Engineer: The target is a pyrin domain-containing protein from Pomacentridae, the damselfish family. Target sequence: MTTPKEILLRTLEELGKEEFDKFKWYLNQEGVLEDFKSIPKSRLEDANRVNTVDQMVQINGTTNAIKVTEKVLMKMNKIELVRKISRTIKECTGK
The binder is a nanobody, numbered straight along its chain. Starting sequence: QVQLVESGGGLVQPGRSLRLSCAASGYTISDSPVAWYRQAPGKQRELVASIFTLGHTVYADSVKGRFTISRDNGKNTVYLQMNSLKPEDTAVYYCNVITYDYWGQGTQVTVSS

Structure prediction before any mutation:
Amino acid sequence: MTTPKEILLRTLEELGKEEFDKFKWYLNQEGVLEDFKSIPKSRLEDANRVNTVDQMVQINGTTNAIKVTEKVLMKMNKIELVRKISRTIKECTGK
Amino acid sequence: QVQLVESGGGLVQPGRSLRLSCAASGYTISDSPVAWYRQAPGKQRELVASIFTLGHTVYADSVKGRFTISRDNGKNTVYLQMNSLKPEDTAVYYCNVITYDYWGQGTQVTVSS
């Protein structure tokens, strides 16, 4: 059974280096995350994709890590990844 | 067949408000993230706001604090409340069901003195 962390990891693996750096930049931006906790730059600047997923879940929790990921990808105009997450989450939750 | 029908556009003075509606038929609107896009003459279509299945939202920086996206599942409709309208908000506004890339026909919003 695919876990939420695995879904998030596969999503971040679709990003190239420059896109992944931008994704991490957004995770630090309080204005973008609003109701979600931002992640301090020190936790992100040397983080790989696995570490970044762990940070998102540790700081915001699993459900909120999914919401944050969707939000940031939308801000980045990564619509195909938003579609992929939406379908994958629906299949895993039975909805 | 799936249809998305935008409504609520019009001509308004700066500082006024409009509420756009995106009514869906043939599709349950809560089953996908839904976005509002806009396109001004001579410009590329840009994201305005989206609402996801889990209820969280995203806004373009230019509209944050002024626009609010919401969903009424009972009416199968997504709304865009647009407050403090500015001339630069003038555009055709489109509703998009993201998962399956369904689009409405658009509704014109014109903000002019």
């Amino acid at each position: 059974m695919t876990t939420p962390k695995e879904i998030l990891l596969r999503t971040l693996e679709e990003l190239g280096k420059e896109e992944f750096d931008k994704f991490k930049w957004y995770l630090n931006q309080e204005g973008v995350l609003e109701d979600f906790k931002s992640i301090p730059k020190s936790r992100l600047e040397d983080a790989n994709r696995v570490n970044t997923v762990d940070q998102m879940v540790q700081i915001n929790g699993t459900t909120n890590a999914i919401k944050v990921t969707e939000k940031v990808l939308m801000k980045m105009n990564k619509i195909e990844l938003v579609r992929k997450i939406s379908r994958t989450i629906k299949e895993c939750t039975g909805k | 067949q799936v249809q998305l029908v935008e409504s609520g556009g019009g001509l308004v003075q700066p500082g006024r408000s409009l509420r756009l509606s995106c009514a869906a038929s043939g599709y349950t609107i809560s089953d996908s993230p839904v976005a509002w896009y806009r396109q001004a003459p001579g410009k590329q279509r840009e994201l305005v706001a989206s609402i996801f299945t889990l209820g969280h939202t995203v806004y373009a920086d230019s509209v944050k604090g002024r626009f609010t996206i919401s969903r009424d599942n009972g009416k199968n409709t997504v709304y865009l409340q647009m407050n403090s309208l500015k001339p630069e908000d003038t555009a055709v506004y489109y509703c998009n069901v993201i998962t399956y890339d369904y689009w409405g026909q658009g509704t014109q919003v014109t903000v002019s003195s």
All structures and binding effects discussed here are computed estimates, and none has been tested by experiment. The first trial is I to F at position 98, in CDR3. What does I98 do beforehand?

Analyst: It packs on the target's M74, and its backbone hydrogen-bonds to R83. With F, the predicted effect is negative, so the working design stays as it is. F98 keeps both contacts and also reaches I79, V82 and R83, while the binder's K64 loses a hydrogen bond to the backbone of G31. The wider contact doesn't explain the drop; perhaps the larger ring fits less comfortably.

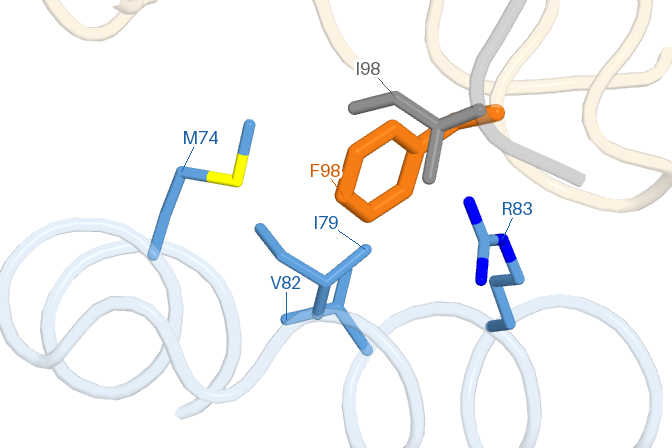
I to F at position 98, near the target's M74, I79, V82 and R83 (old side chain gray, new one orange, target residues blue). Here and below, any dashes link polar atoms that lie close in one sampled model; some don't hold up in repeat predictions, and the text doesn't count them.

Engineer: Next, two CDR3 replacements together: I to Q at position 98 and D to Q at position 101. What does D101 contribute?

Analyst: D101 forms a salt bridge with the target's R83, beside I98's contact with M74. Predicted affinity decreases sharply, and the working design is unchanged. The model finds no reliable placement for the pair, so there are no new contacts to read. Q is polar where I is greasy, and neutral where D is charged, so either loss could matter; the trial can't separate them.

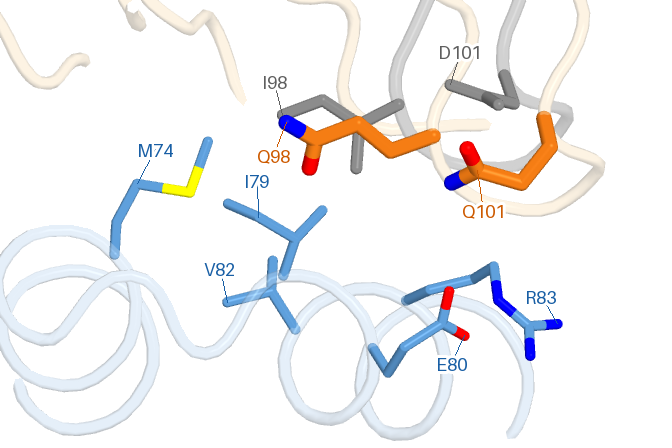
I to Q at position 98 and D to Q at position 101, with the target's M74, I79, E80, V82 and R83.

Engineer: Now A to L at position 35, in CDR1. Does A35 touch the target?

Analyst: Only marginally, at M74. The replacement leaves predicted affinity about where it was, and it isn't carried forward. L35 does pack on M74, and I98 moves its packing from M74 to I79 and V82. But T57's backbone hydrogen bond to K71 and K64's bond to the backbone of G31 disappear. The gains and losses may simply offset each other.

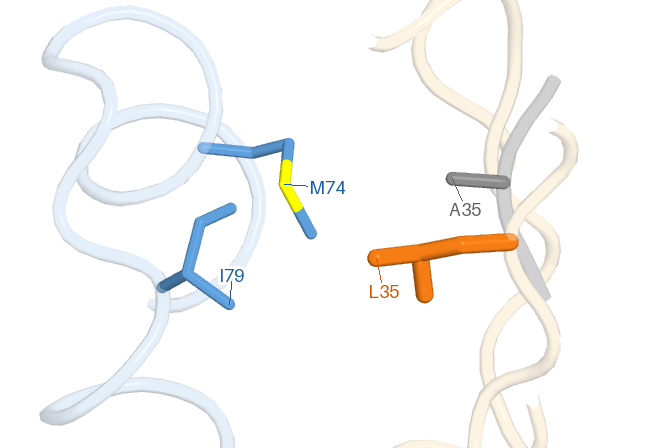
A to L at position 35, with the target's M74 and I79.

Engineer: The next trial pairs F to L at position 52 with V to T at position 58, both in CDR2. What do the originals hold?

Analyst: F52 packs on the target's E70 and M74; V58 packs on K71, M74 and K75. The predicted effect is strongly negative, and the working design stands. No trustworthy pose emerges, so the contacts can't say why. L lacks F's aromatic ring and T is more polar than V, but the blame can't be divided.

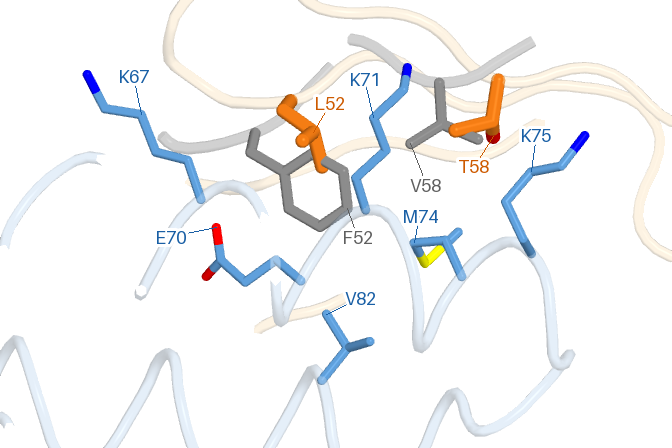
F to L at position 52 and V to T at position 58, with the target's K67, E70, K71, M74, K75 and V82.

Engineer: Staying in CDR2, L to F at position 54. Where does L54 sit?

Analyst: Against K67 of the target. Here predicted affinity barely moves, and the working design keeps L. F54 still packs on K67 and adds T63, so this spot seems to accept either greasy side chain.

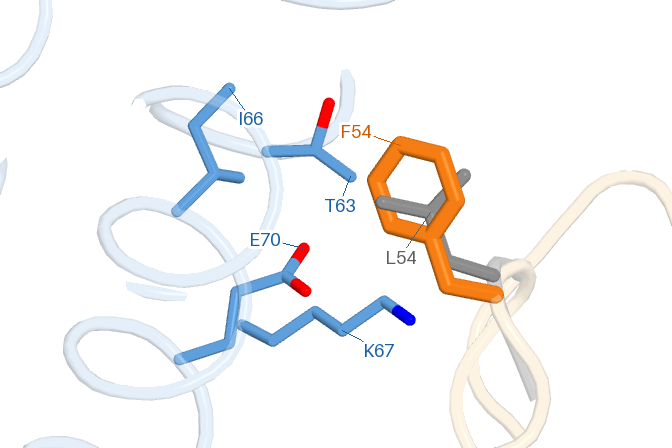
L to F at position 54, with the target's T63, I66, K67 and E70.

Engineer: Then F to Q at position 52, this time alone. F52 still packs on E70 and M74?

Analyst: Yes. Predicted affinity falls a long way, and F stays. The modelled complex is too uncertain to list contacts for Q52. The likely reason is polarity: Q is a poor substitute for a greasy aromatic side chain beside M74.

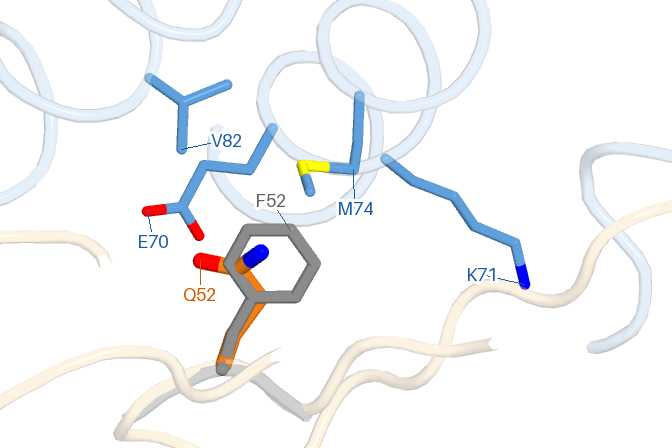
F to Q at position 52, laid onto the earlier design's pose, with the target's E70, K71, M74 and V82.

Engineer: Two more in CDR2: S to F at position 50 and V to D at position 58. What do S50 and V58 do?

Analyst: S50 just grazes M74, while V58 packs on K71, M74 and K75. Together the replacements have a negative predicted effect, and neither is kept. F50 packs on M74, and D58 gains a salt bridge with K75. However, D61's own salt bridge with K75 is lost, as is Y59's backbone bond to that lysine, and D58 sits near the like-charged E34. The new acid may mostly replace an existing charge pairing.

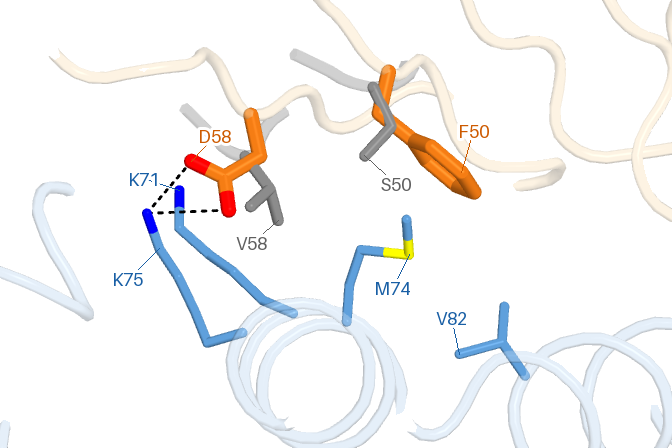
S to F at position 50 and V to D at position 58, with the target's K71, M74, K75 and V82.

Engineer: What about S to Y at position 50 by itself, given that S50 only grazes M74?

Analyst: The predicted effect is negative, and large. The working design keeps S. The model can't place the variant with confidence, so the contacts give no explanation; a plausible one is that Y is too bulky for a spot occupied by a small residue.

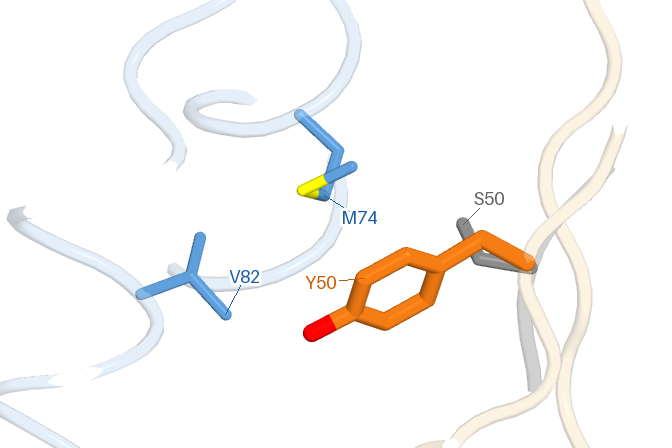
S to Y at position 50, with the target's M74 and V82.

Engineer: The next pair is F to V at position 52 and Y to I at position 59. What does Y59 add to F52's packing on E70 and M74?

Analyst: A backbone hydrogen bond to the target's K75. With both replaced, predicted affinity drops heavily, and the working design is retained. The binder shifts on the target: V52 packs on K71 and M74, I59 has no lasting contact, and L47 comes away from M74. V is smaller than F and has no ring, which may weaken the anchoring, though the role of Y59 isn't isolated.

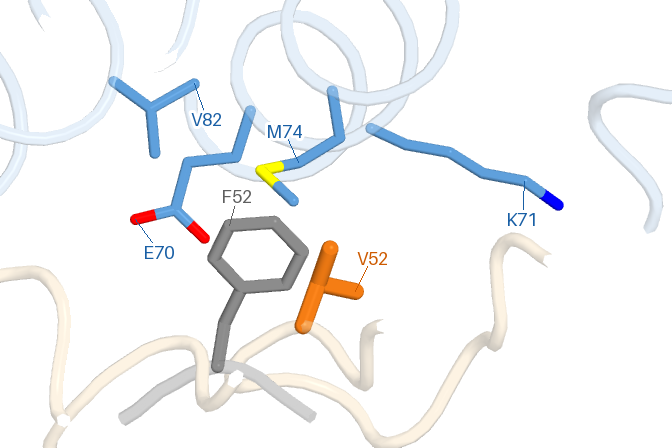
F to V at position 52, with the target's E70, K71, M74 and V82.

Engineer: Now S to P at position 50 with L to I at position 54. The originals graze M74 and pack on K67, respectively?

Analyst: They do. The pair is predicted to bind far more weakly, so both original residues remain. No dependable pose is available. I is as greasy as L, so polarity doesn't explain the loss; P is rigid and may disturb the loop, but that is a guess the trial can't confirm.

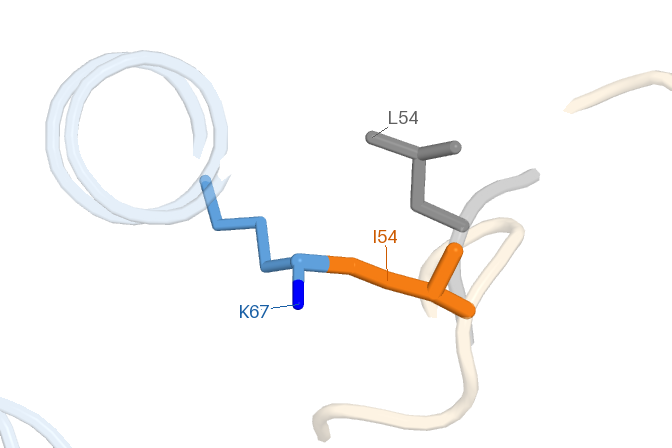
L to I at position 54, with the target's K67.

Engineer: Another at position 52: F to W. It keeps an aromatic ring where F52 meets E70 and M74.

Analyst: Even so, the predicted effect is strongly negative, and F stays. The placement of W52 isn't reliable enough to interpret. Since W is aromatic too, its greater size is the likelier problem.

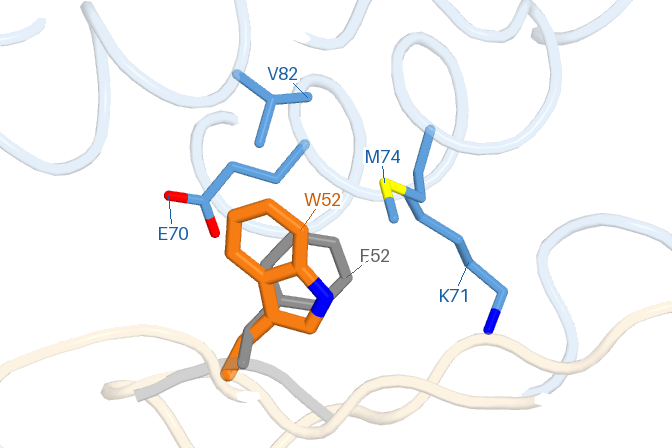
F to W at position 52, with the target's E70, K71, M74 and V82.

Engineer: Next, T to I at position 53, also in CDR2. What does T53 touch?

Analyst: Nothing on the target for long. Predicted affinity increases, and I53 is carried into the working design. The new side chain packs on S86, while D31 now packs on K90 and F52 also reaches K71. A larger, greasier residue probably makes use of a position that was idle.

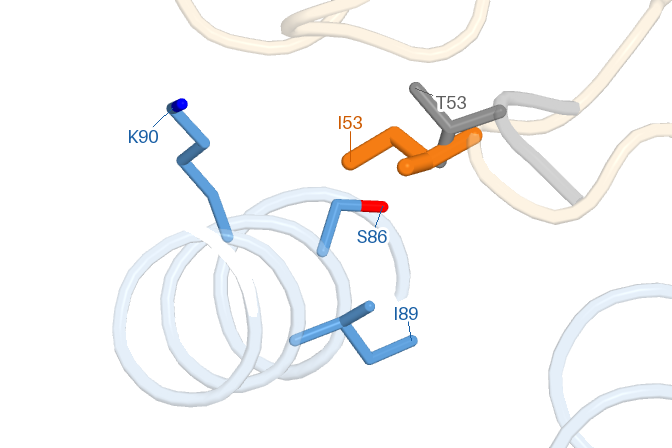
T to I at position 53, with the target's S86, I89 and K90.

Engineer: And I to V at that same position 53, where I53 now packs on S86?

Analyst: The predicted effect is negative, so I53 stays. V53 loses its hold on S86; D31's packing on K90, F52's on K71 and H56's bond to the backbone of K67 go as well. V is greasy but smaller, which suggests that size matters here too.

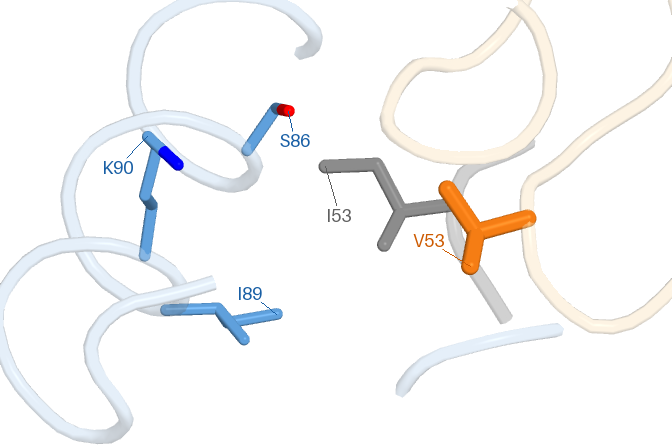
I to V at position 53, with the target's S86, I89 and K90.

Engineer: Back to CDR3, with I to F at position 98 and D to E at position 101. I98 packs on M74 and bonds to R83 through its backbone; D101 has its salt bridge with R83.

Analyst: Predicted affinity decreases greatly, and both replacements are dropped. Yet F98 packs on M74 and V82 and keeps its backbone bond, and E101 keeps the salt bridge. E101 does come near the target's E80, a like charge, and F52 and V58 lose packing on K71 and K75. Those changes may contribute, but they don't clearly account for so large a fall.

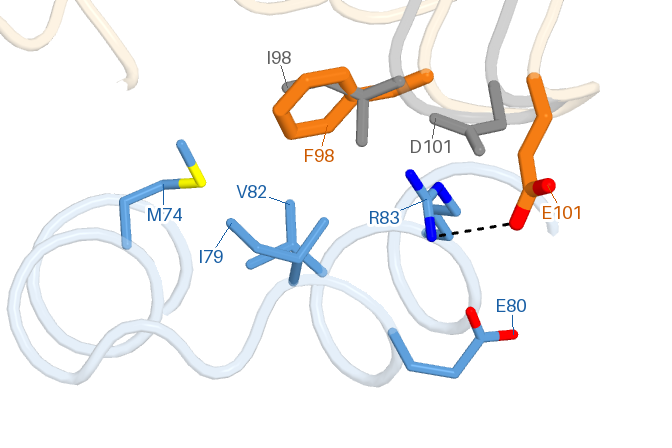
I to F at position 98 and D to E at position 101, with the target's M74, I79, E80, V82 and R83.

Engineer: In CDR1, P to T at position 33. What is P33's role?

Analyst: It packs on the target's S86. With T, the predicted effect is positive, and T33 joins the working design. It hydrogen-bonds to S86, a bond P's side chain can't make. Nearby, I98 packs on R83, T99 on S86 and Y100 on R87. A polar side chain probably suits this serine better.

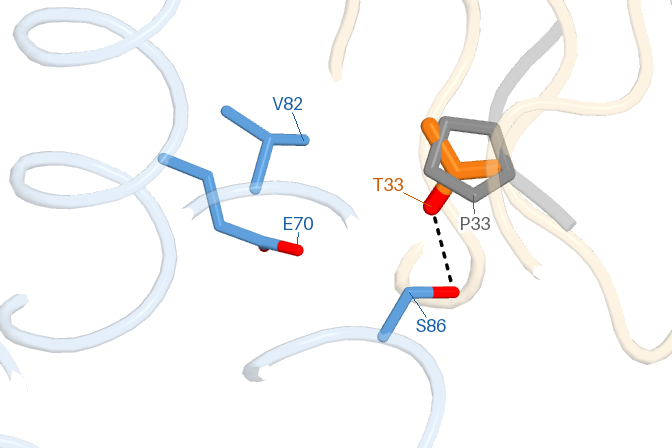
P to T at position 33, with the target's E70, V82 and S86.

Engineer: Then V to Y at position 58 together with T to E at position 99, in CDR3. What do they start from?

Analyst: V58 packs on K71, M74 and K75. T99 hydrogen-bonds to S86, packs on S86 and R87, and bonds to R87 through its backbone. The pair raises predicted affinity, and both replacements are carried forward. Y58 packs on M74 and K75; E99 keeps the backbone bond and now packs on K90 too. An acid between R87 and K90 makes sense by charge, but the trial doesn't show which replacement helps.

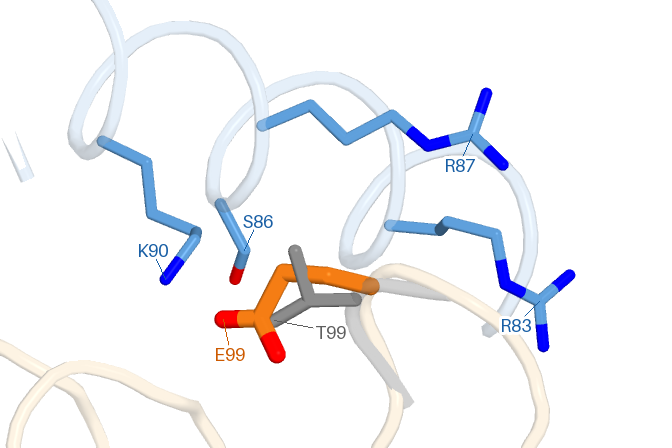
T to E at position 99, with the target's R83, S86, R87 and K90.

Engineer: Now S to K at position 32, in CDR1, with Y to P at position 100, in CDR3. Do the originals matter?

Analyst: S32 skims K90, and Y100 skims R87 and K90. Predicted affinity nonetheless falls steeply, and the working design is kept. K32 lies close to K90, P100 has no lasting contact, and D31 loses its backbone bond to K90. E99 gains a salt bridge with R87, evidently not enough to compensate. Repulsion between the two lysines is a likely factor, though P100 may share the blame.

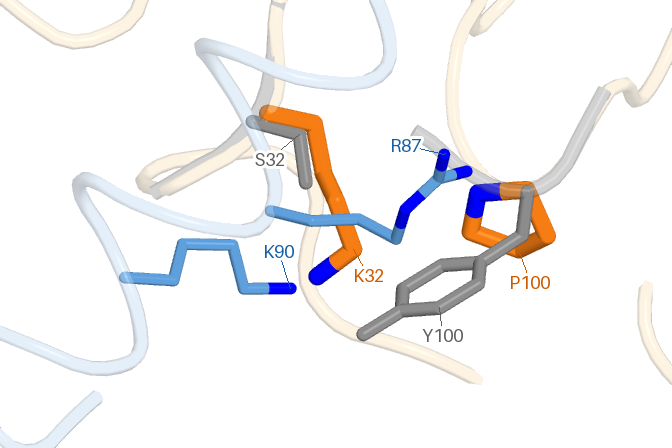
S to K at position 32 and Y to P at position 100, with the target's R87 and K90.

Engineer: Which design finishes best, and how does it compare with the start?

Analyst: The one carrying T33, I53, Y58 and E99, with a confidently modelled interface and much higher predicted affinity than the start. Its sequence: QVQLVESGGGLVQPGRSLRLSCAASGYTISDSTVAWYRQAPGKQRELVASIFILGHTYYADSVKGRFTISRDNGKNTVYLQMNSLKPEDTAVYYCNVIEYDYWGQGTQVTVSS

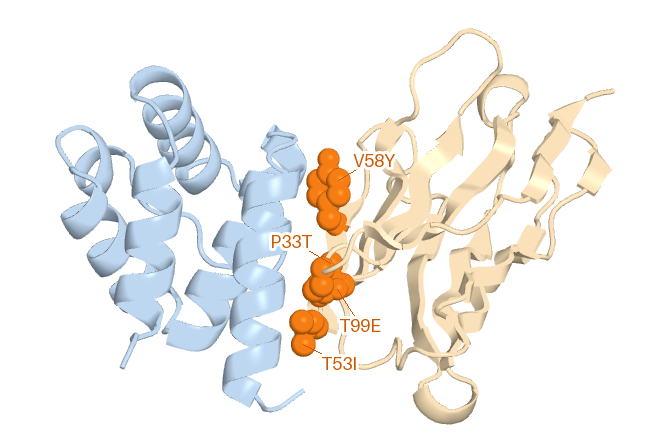
The whole final complex, with the target pale blue, the binder pale orange and the side chains that differ from the start as orange spheres.

Engineer: So what does this target want from a binder?

Analyst: The predictions favor a greasy center with charges around it. At position 52, F packs on E70 and M74, and every replacement tried fares far worse, though L and V were tested only in pairs. Position 53 favors I over the smaller T and V. Position 54 takes L or F equally well. At position 50, small S looks safest: Y alone does badly, and F and P fail in company.

Around that center, the target offers many lysines and arginines. D101 pairs with R83, and E99 sits by R87 and K90; D31 and D61 pair with K90 and K75, though neither was varied. Added positive charge near K90 looks unwise. Acids aren't welcome everywhere, as D58 suggests, while Y58 arrives in a successful pair. T33 suits S86, and I98 is better left alone than changed to F.